Reshaping a minibinder against corrinoid adenosyltransferase

A phenylalanine sits on a loop of corrinoid adenosyltransferase, where its ring met the first and third helices of a 67-residue minibinder in the starting design.

The target sequence was: MKIYTKTGDKGMTSLVGGTRVAKNSVRLEAYGGVDELNSYLGFIRSFEIDIAVKQEIIAIQNILFSVGGNLATDTTVEGIKAKLVVTEEEVIRLEQAMDKMDMELPPLTSFILPGGGSAASVCHIARTVCRRVERRILDVAEEYPVDELLIKYINRLSDYLFVLARKLAFEAGVEEVKWGSWKK

The starting binder sequence was: SRERRREAREILFNILDEFGDEDYEDYGEGEDEELLARGERRLREHRDSDSRAQLRWLLRYVRRLLQ

The predicted pose of the binder on its target:
């Protein structure tokens, strides 16, 4: 029994429900992007960072796994329904986490360049991937029903990742580089 | 104080420069509220931009400086 299959070699894949689509289809771009985002979150938590932050990231990753499954589900197939995967409580949890980190952080006094040590830098990458994923999910929403709470969660998550990147830089003791220093 | 107002103006100039605005340096020191309103208008126009989180935090800090 081989681990690999050859059914993907011609640029086709399957949705949940059995529908065959091109690998660059709107759904594939969205849930493939969610998988990439989730992989970067796994990378962030591989660093030596606060255990509470790692636990929060794992909780987010569990939600994103379900989001990916939801986006991969072909709701045009009779008898196939996408599961509800995001509650208002999960959005509020992101907002509360940002508020708590904001209280711990110095005020932002200048635009900053992405960076601040390894964990913060990966977190900034995840932030930008999250924003690209949001755009791909909106592309899906133009053609298929997508839960508004799912979209709201992804939007809020990109803001959370910016705040987290600042926290990770702060905890690492790495000064963030200000944009505009060239104006001296 | 003057130092706080100078800092606030510098931040607002950087915000407006980021969005390609011109003539923001024409605002006099007595026009800080008008300058802030222009920055806040840019925030509303760019609420979906990659810079929105930074912009919100910067404008919050500027408001604190100008009080």

Every structure and outcome described here was computed, and none was measured.

That phenylalanine was target F111. Binder helix 3 ran along its loop and across a helical surface bearing target D159 and F162, while the binder loop just before helix 3 met target R131. Each step applied one or more substitutions to the working design, meaning the best binder so far, and was judged against it.

In step 1, N14F/R52W likely disfavored complex formation. Binder N14, in helix 1, had only grazed target F111 and W179, but R52, in helix 3, had formed a salt bridge with target D159 and hydrogen bonds to S158 and the backbone of N155. The variant could not be placed reliably on the target. Tryptophan cannot reproduce that polar network, which is a plausible cause, although N14F may have contributed. The starting design was kept.

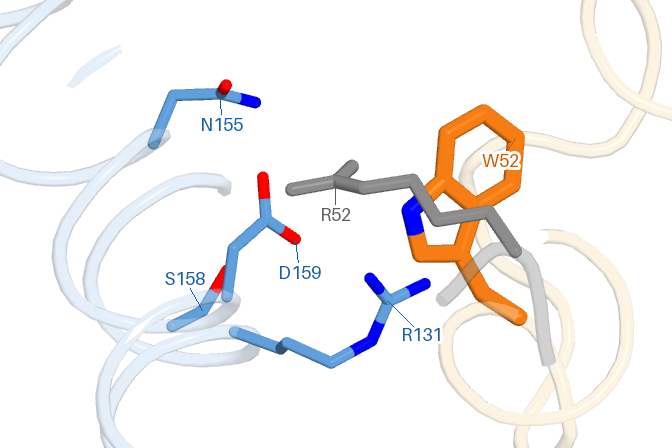
R52W beside target R131, N155, S158 and D159, with the old side chain gray, the new one orange and target residues blue. Here and below, any dashes link polar atoms that lie close in one sampled model; the description keeps to bonds found in a majority of the models.

In step 2, when the binder took on A53I/L55T in helix 3, its predicted engagement with the target was enhanced. Binder A53 had touched target F162, and the larger isoleucine reached D159 as well. Position 55 only brushed target F111 before and after. Elsewhere, binder W57 gained a hydrogen bond to target D102, while binder R56 lost its salt bridge to target D159. Fuller packing at 53 seemed the likelier explanation, though neither substitution was tested alone. Both were carried forward.

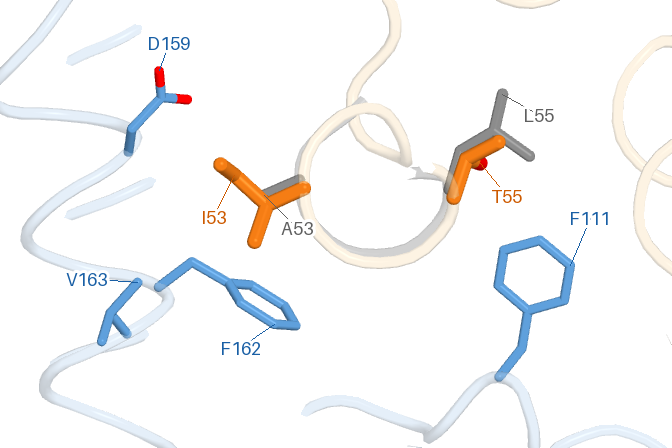
A53I/L55T with target F111, D159, F162 and V163.

As a result of S51V in step 3, predicted affinity increased. The serine, in the loop before helix 3, had scarcely reached target F111, whereas valine rested its nonpolar branches against that residue. Helix 1 also changed partners: binder N14 and I15 left F111, and binder E10, I11 and N14 met target W182. The gain belonged to this one substitution, but it may have come through those shifts as much as through the direct contact. V51 joined the working design.

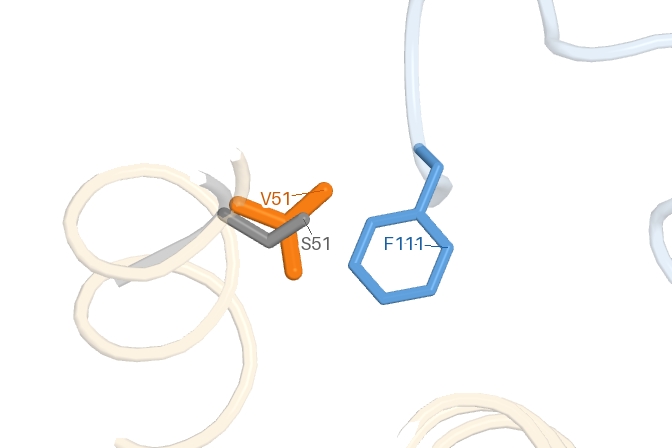
S51V next to target F111.

In step 4, N14Q/R52A/Y61E likely made complex formation less favorable. Binder Q14 gave up the asparagine's contact with target K183 and made hydrogen bonds to S110 and the F111 backbone. In helix 3, binder E61 touched target P107 where tyrosine had touched T109. Alanine at 52 kept no stable contact, abandoning target N155, S158 and D159. As in step 1, losing the arginine was a reasonable suspect, but its effect was not isolated. The set was dropped.

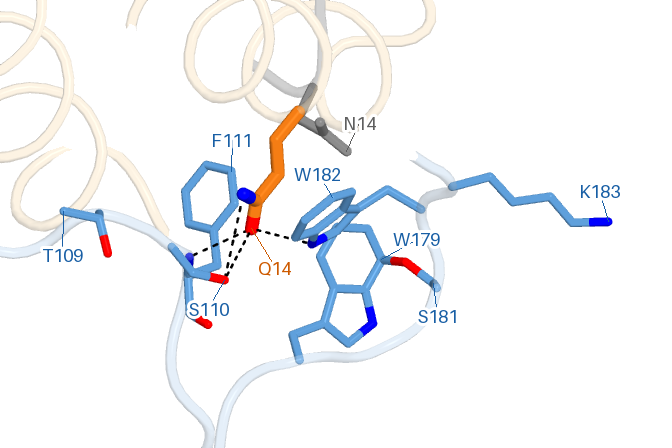
N14Q among target S110, F111, W182, K183 and their neighbors.

In step 5, with L58A, the binder's modelled engagement was severely impaired. Binder L58, in helix 3, had nestled against target L108, T109, S110, F111 and W182, and without it no dependable bound arrangement emerged. Alanine probably left too much of the space along this loop unfilled. The working design kept its leucine.

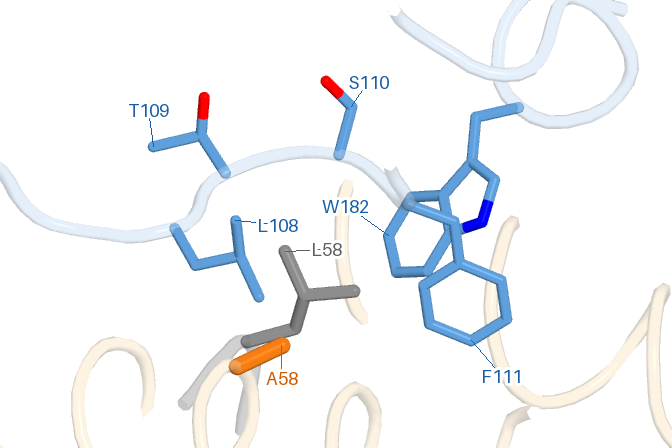
L58A with target L108, T109, S110, F111 and W182.

As a result of N14L/L58F in step 6, predicted affinity fell sharply. The binder's position was again uncertain, so the new contacts could not be read. Leucine at 14 lacks the polar side chain of the asparagine, which had been hydrogen-bonded to the target K183 backbone. At 58, a broad, rigid ring may have fitted poorly where leucine had lain against the target loop. Neither substitution was kept.

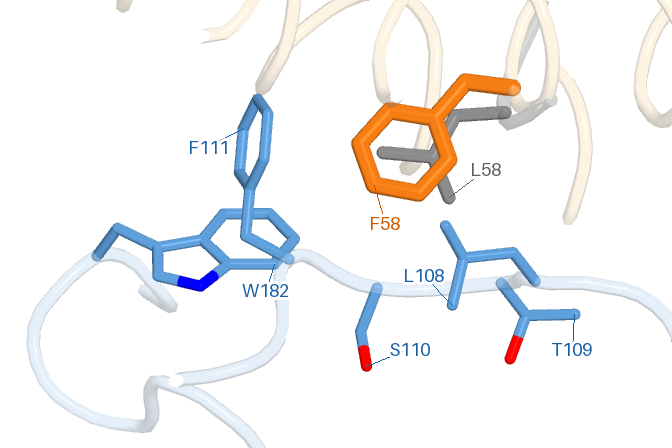
L58F beside target L108 through F111 and W182.

In step 7, V51A/W57R likely worked against complex formation. Binder A51 still touched target F111. In helix 3, W57 had covered target L108, F162, V163 and R166 and hydrogen-bonded to D102. Arginine made a salt bridge with D102 but let go of V163 and R166, and binder E10 and I11 lost target W182. New salt bridges, including those from binder D48 to target R131 and R135, apparently did not repay the lost contacts. The working design stayed as it was.

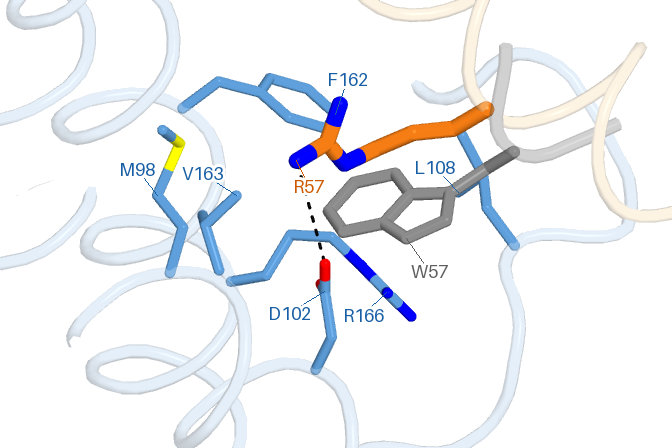
W57R amid target M98, D102, L108, F162, V163 and R166.

In step 8, once the binder took on D17V/E18V/L43A, its engagement was predicted to improve. In helix 1, D17V traded a salt bridge with target K183 for contact with W179 and W182, and E18V added target W179 to an existing contact with F111. Binder N14 and I15 also returned to F111. Position 43, in helix 2, had no lasting target contact in either form. The valines plausibly suited this aromatic patch because they shed water more easily than carboxylates do. All three substitutions were carried forward, with their separate shares unknown.

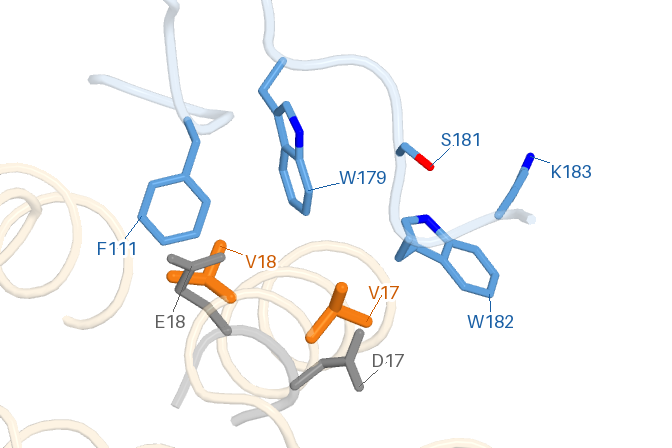
D17V/E18V facing target F111, W179, S181, W182 and K183.

As a result of N14Q/W57M in step 9, computed affinity rose. Binder N14 had hydrogen-bonded to the backbone of target W182. Glutamine, one methylene longer, bonded instead to target S110 and the F111 backbone while still touching W182, and binder I11 gained target T109. Methionine at 57 kept target L108 and F162 but gave up D102, V163 and R166. The glutamine's hold on the loop may have helped, as may the flexibility of methionine. Both entered the working design.

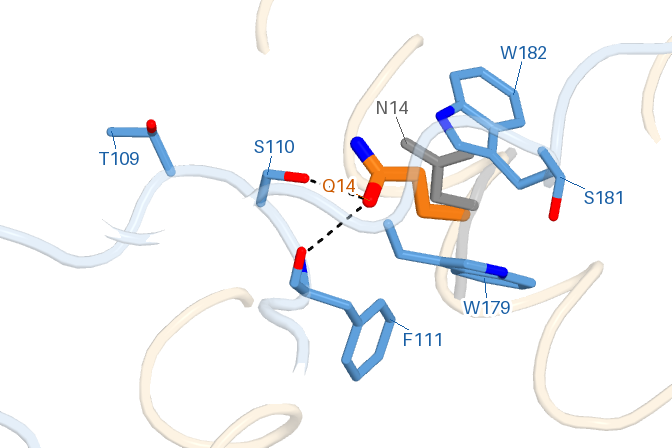
N14Q with target T109, S110, F111, W179, S181 and W182.

In step 10, R47S/Y61E likely left complex formation about the same. Binder loop position 47 made no persistent target contact with either side chain. At 61, glutamate retained target P107 and lost T109, which suggested that the tyrosine ring contributed little. The pair was not adopted.

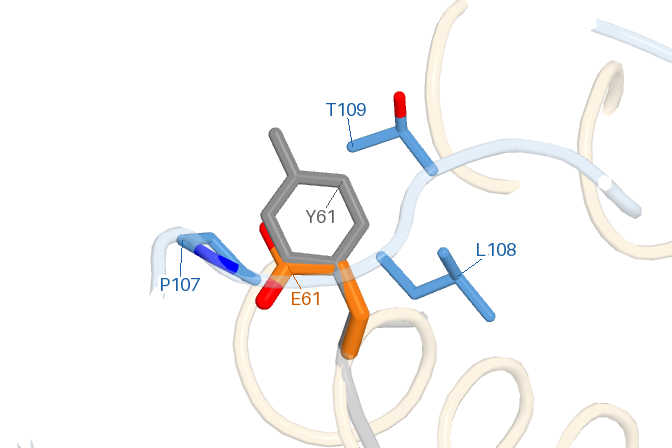
Y61E near target P107, L108 and T109.

In step 11, when the binder took on V51D/Y61E, its expected engagement was roughly preserved. Binder E61 behaved as before, D51 made only glancing contact with target F111, and binder D50 settled against target R131. Given step 3, losing the valine might have been costly, and the contacts did not clearly explain why it was tolerated. The working design was unchanged.

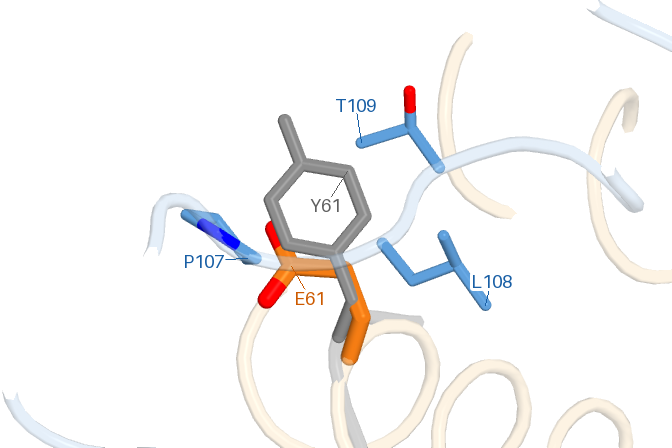
Y61E alongside target residues P107 through T109.

As a result of F13Y/L58Y in step 12, predicted affinity decreased greatly. Binder F13, in helix 1, had leaned on target W182, and L58 on the target loop from L108 to F111. No trustworthy placement was found for the variant. F13Y could not be cleared, but the results with alanine, phenylalanine and now tyrosine suggested that position 58 needed leucine's size and shape. Both substitutions were discarded.

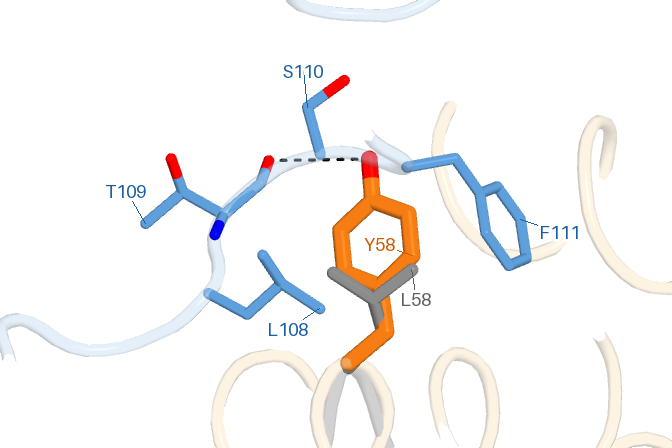
L58Y with target L108, T109, S110 and F111.

In step 13, Q14N/Y61R likely disfavored complex formation. Shortening binder residue 14 removed its hydrogen bonds to target S110 and F111 and restored the one to the W182 backbone. Binder R61 merely skimmed target P107 through T109, and binder I11 lost target T109. A looser hold on the loop from both helices was a plausible reading. The working design retained Q14 and Y61.

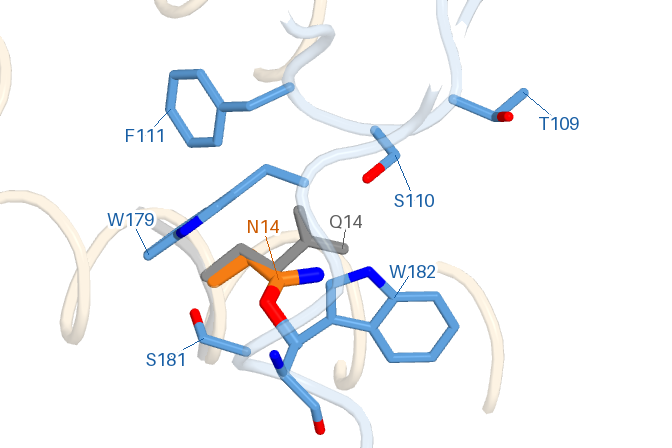
Q14N among target S110, F111, W182 and nearby residues.

In step 14, with Q14S/Q54H/R60E, the binder's predicted engagement was impaired. Serine at 14 lost the hydrogen bonds to target S110 and F111. In helix 3, histidine at 54 preserved the glutamine's bond to the target I112 backbone and its contacts with L108, F111 and F162. R60E replaced a salt bridge to target D102 with a close approach of negative charges. The changes at 14 and 60 therefore looked more suspect than that at 54. None was retained.

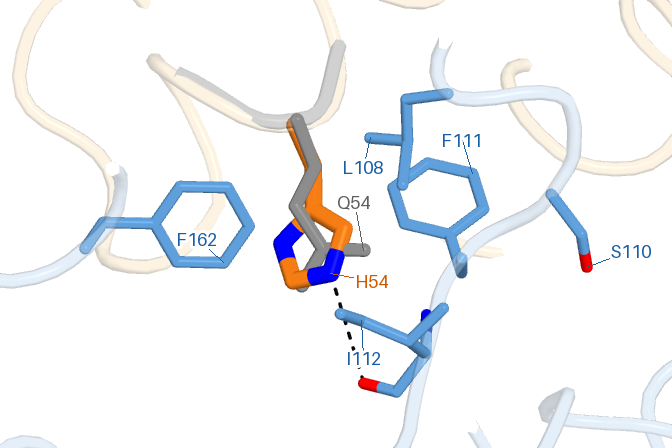
Q54H with target L108, S110, F111, I112 and F162.

As a result of R60P in step 15, modelled affinity dropped steeply. Proline lost the salt bridge to target D102 and found no steady partner. Over in helix 1, binder Q14 lost its bonds to target S110 and F111, while binder F19 came against target F111 and W179. Proline lacks the backbone hydrogen that a helix relies on, so distortion of helix 3 probably compounded the loss of charge. R60 stayed.

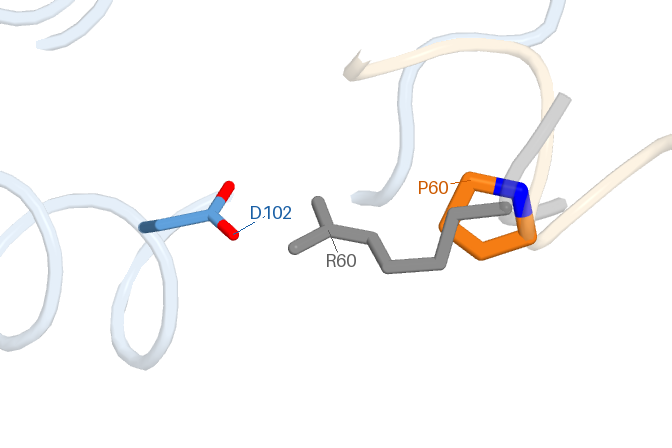
R60P near target D102.

In step 16, V17D/V51S/I53A likely hindered complex formation. Each substitution restored a starting residue. Binder D17 hardly reached target W179 and W182, binder S51 drew back from target F111, and binder A53 kept target F162 but lost D159. Thinner nonpolar packing was the probable cause, though it could not be assigned to one position. The reversions were set aside.

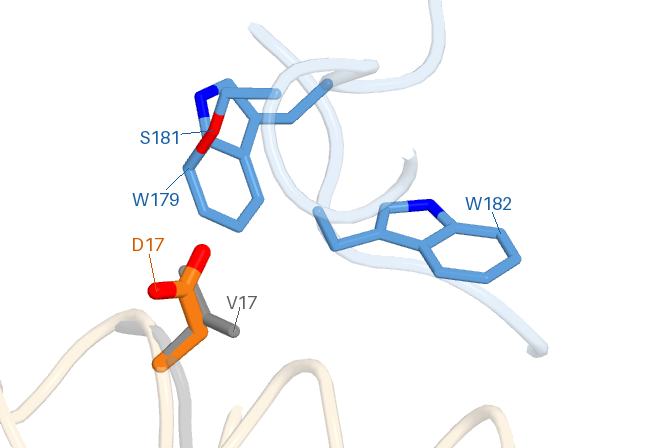
V17D beside target W179, S181 and W182.

The best design overall was the one made in step 9, carrying N14Q/D17V/E18V/L43A/S51V/A53I/L55T/W57M. It was predicted to engage the target far better than the starting binder, and its interface was modelled with confidence.

Its sequence was: SRERRREAREILFQILVVFGDEDYEDYGEGEDEELLARGERRAREHRDSDVRIQTRMLLRYVRRLLQ

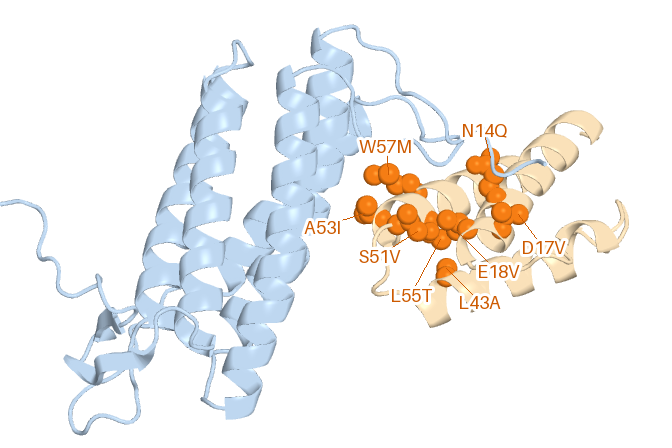
The whole final complex, with the target pale blue, the binder pale orange and side chains that differ from the start shown as orange spheres.

Taken together, the predictions favored a binder that surrounded target F111 and covered the nearby aromatic residues with aliphatic side chains. Leucine at binder position 58 had the strongest support. Valines at 17 and 18 against the patch formed by target F111, W179 and W182, and isoleucine at 53 and methionine at 57 against target F162, were favored as parts of combined changes. Valine at 51 helped on its own but later appeared replaceable.

Around that core, the favored designs kept well-matched polar partners: binder Q14 with target S110 and the F111 backbone, binder Q54 with the target I112 backbone, and binder R52 and R60 with target D159 and D102, respectively. Binder positions 47 and 61 seemed more forgiving. The predictions argued against a tiny or aromatic residue at 58 and a proline at 60, and, less directly, against removing the arginine at 52, shortening the glutamine at 14, or placing an acid opposite target D102 or the target's tryptophans.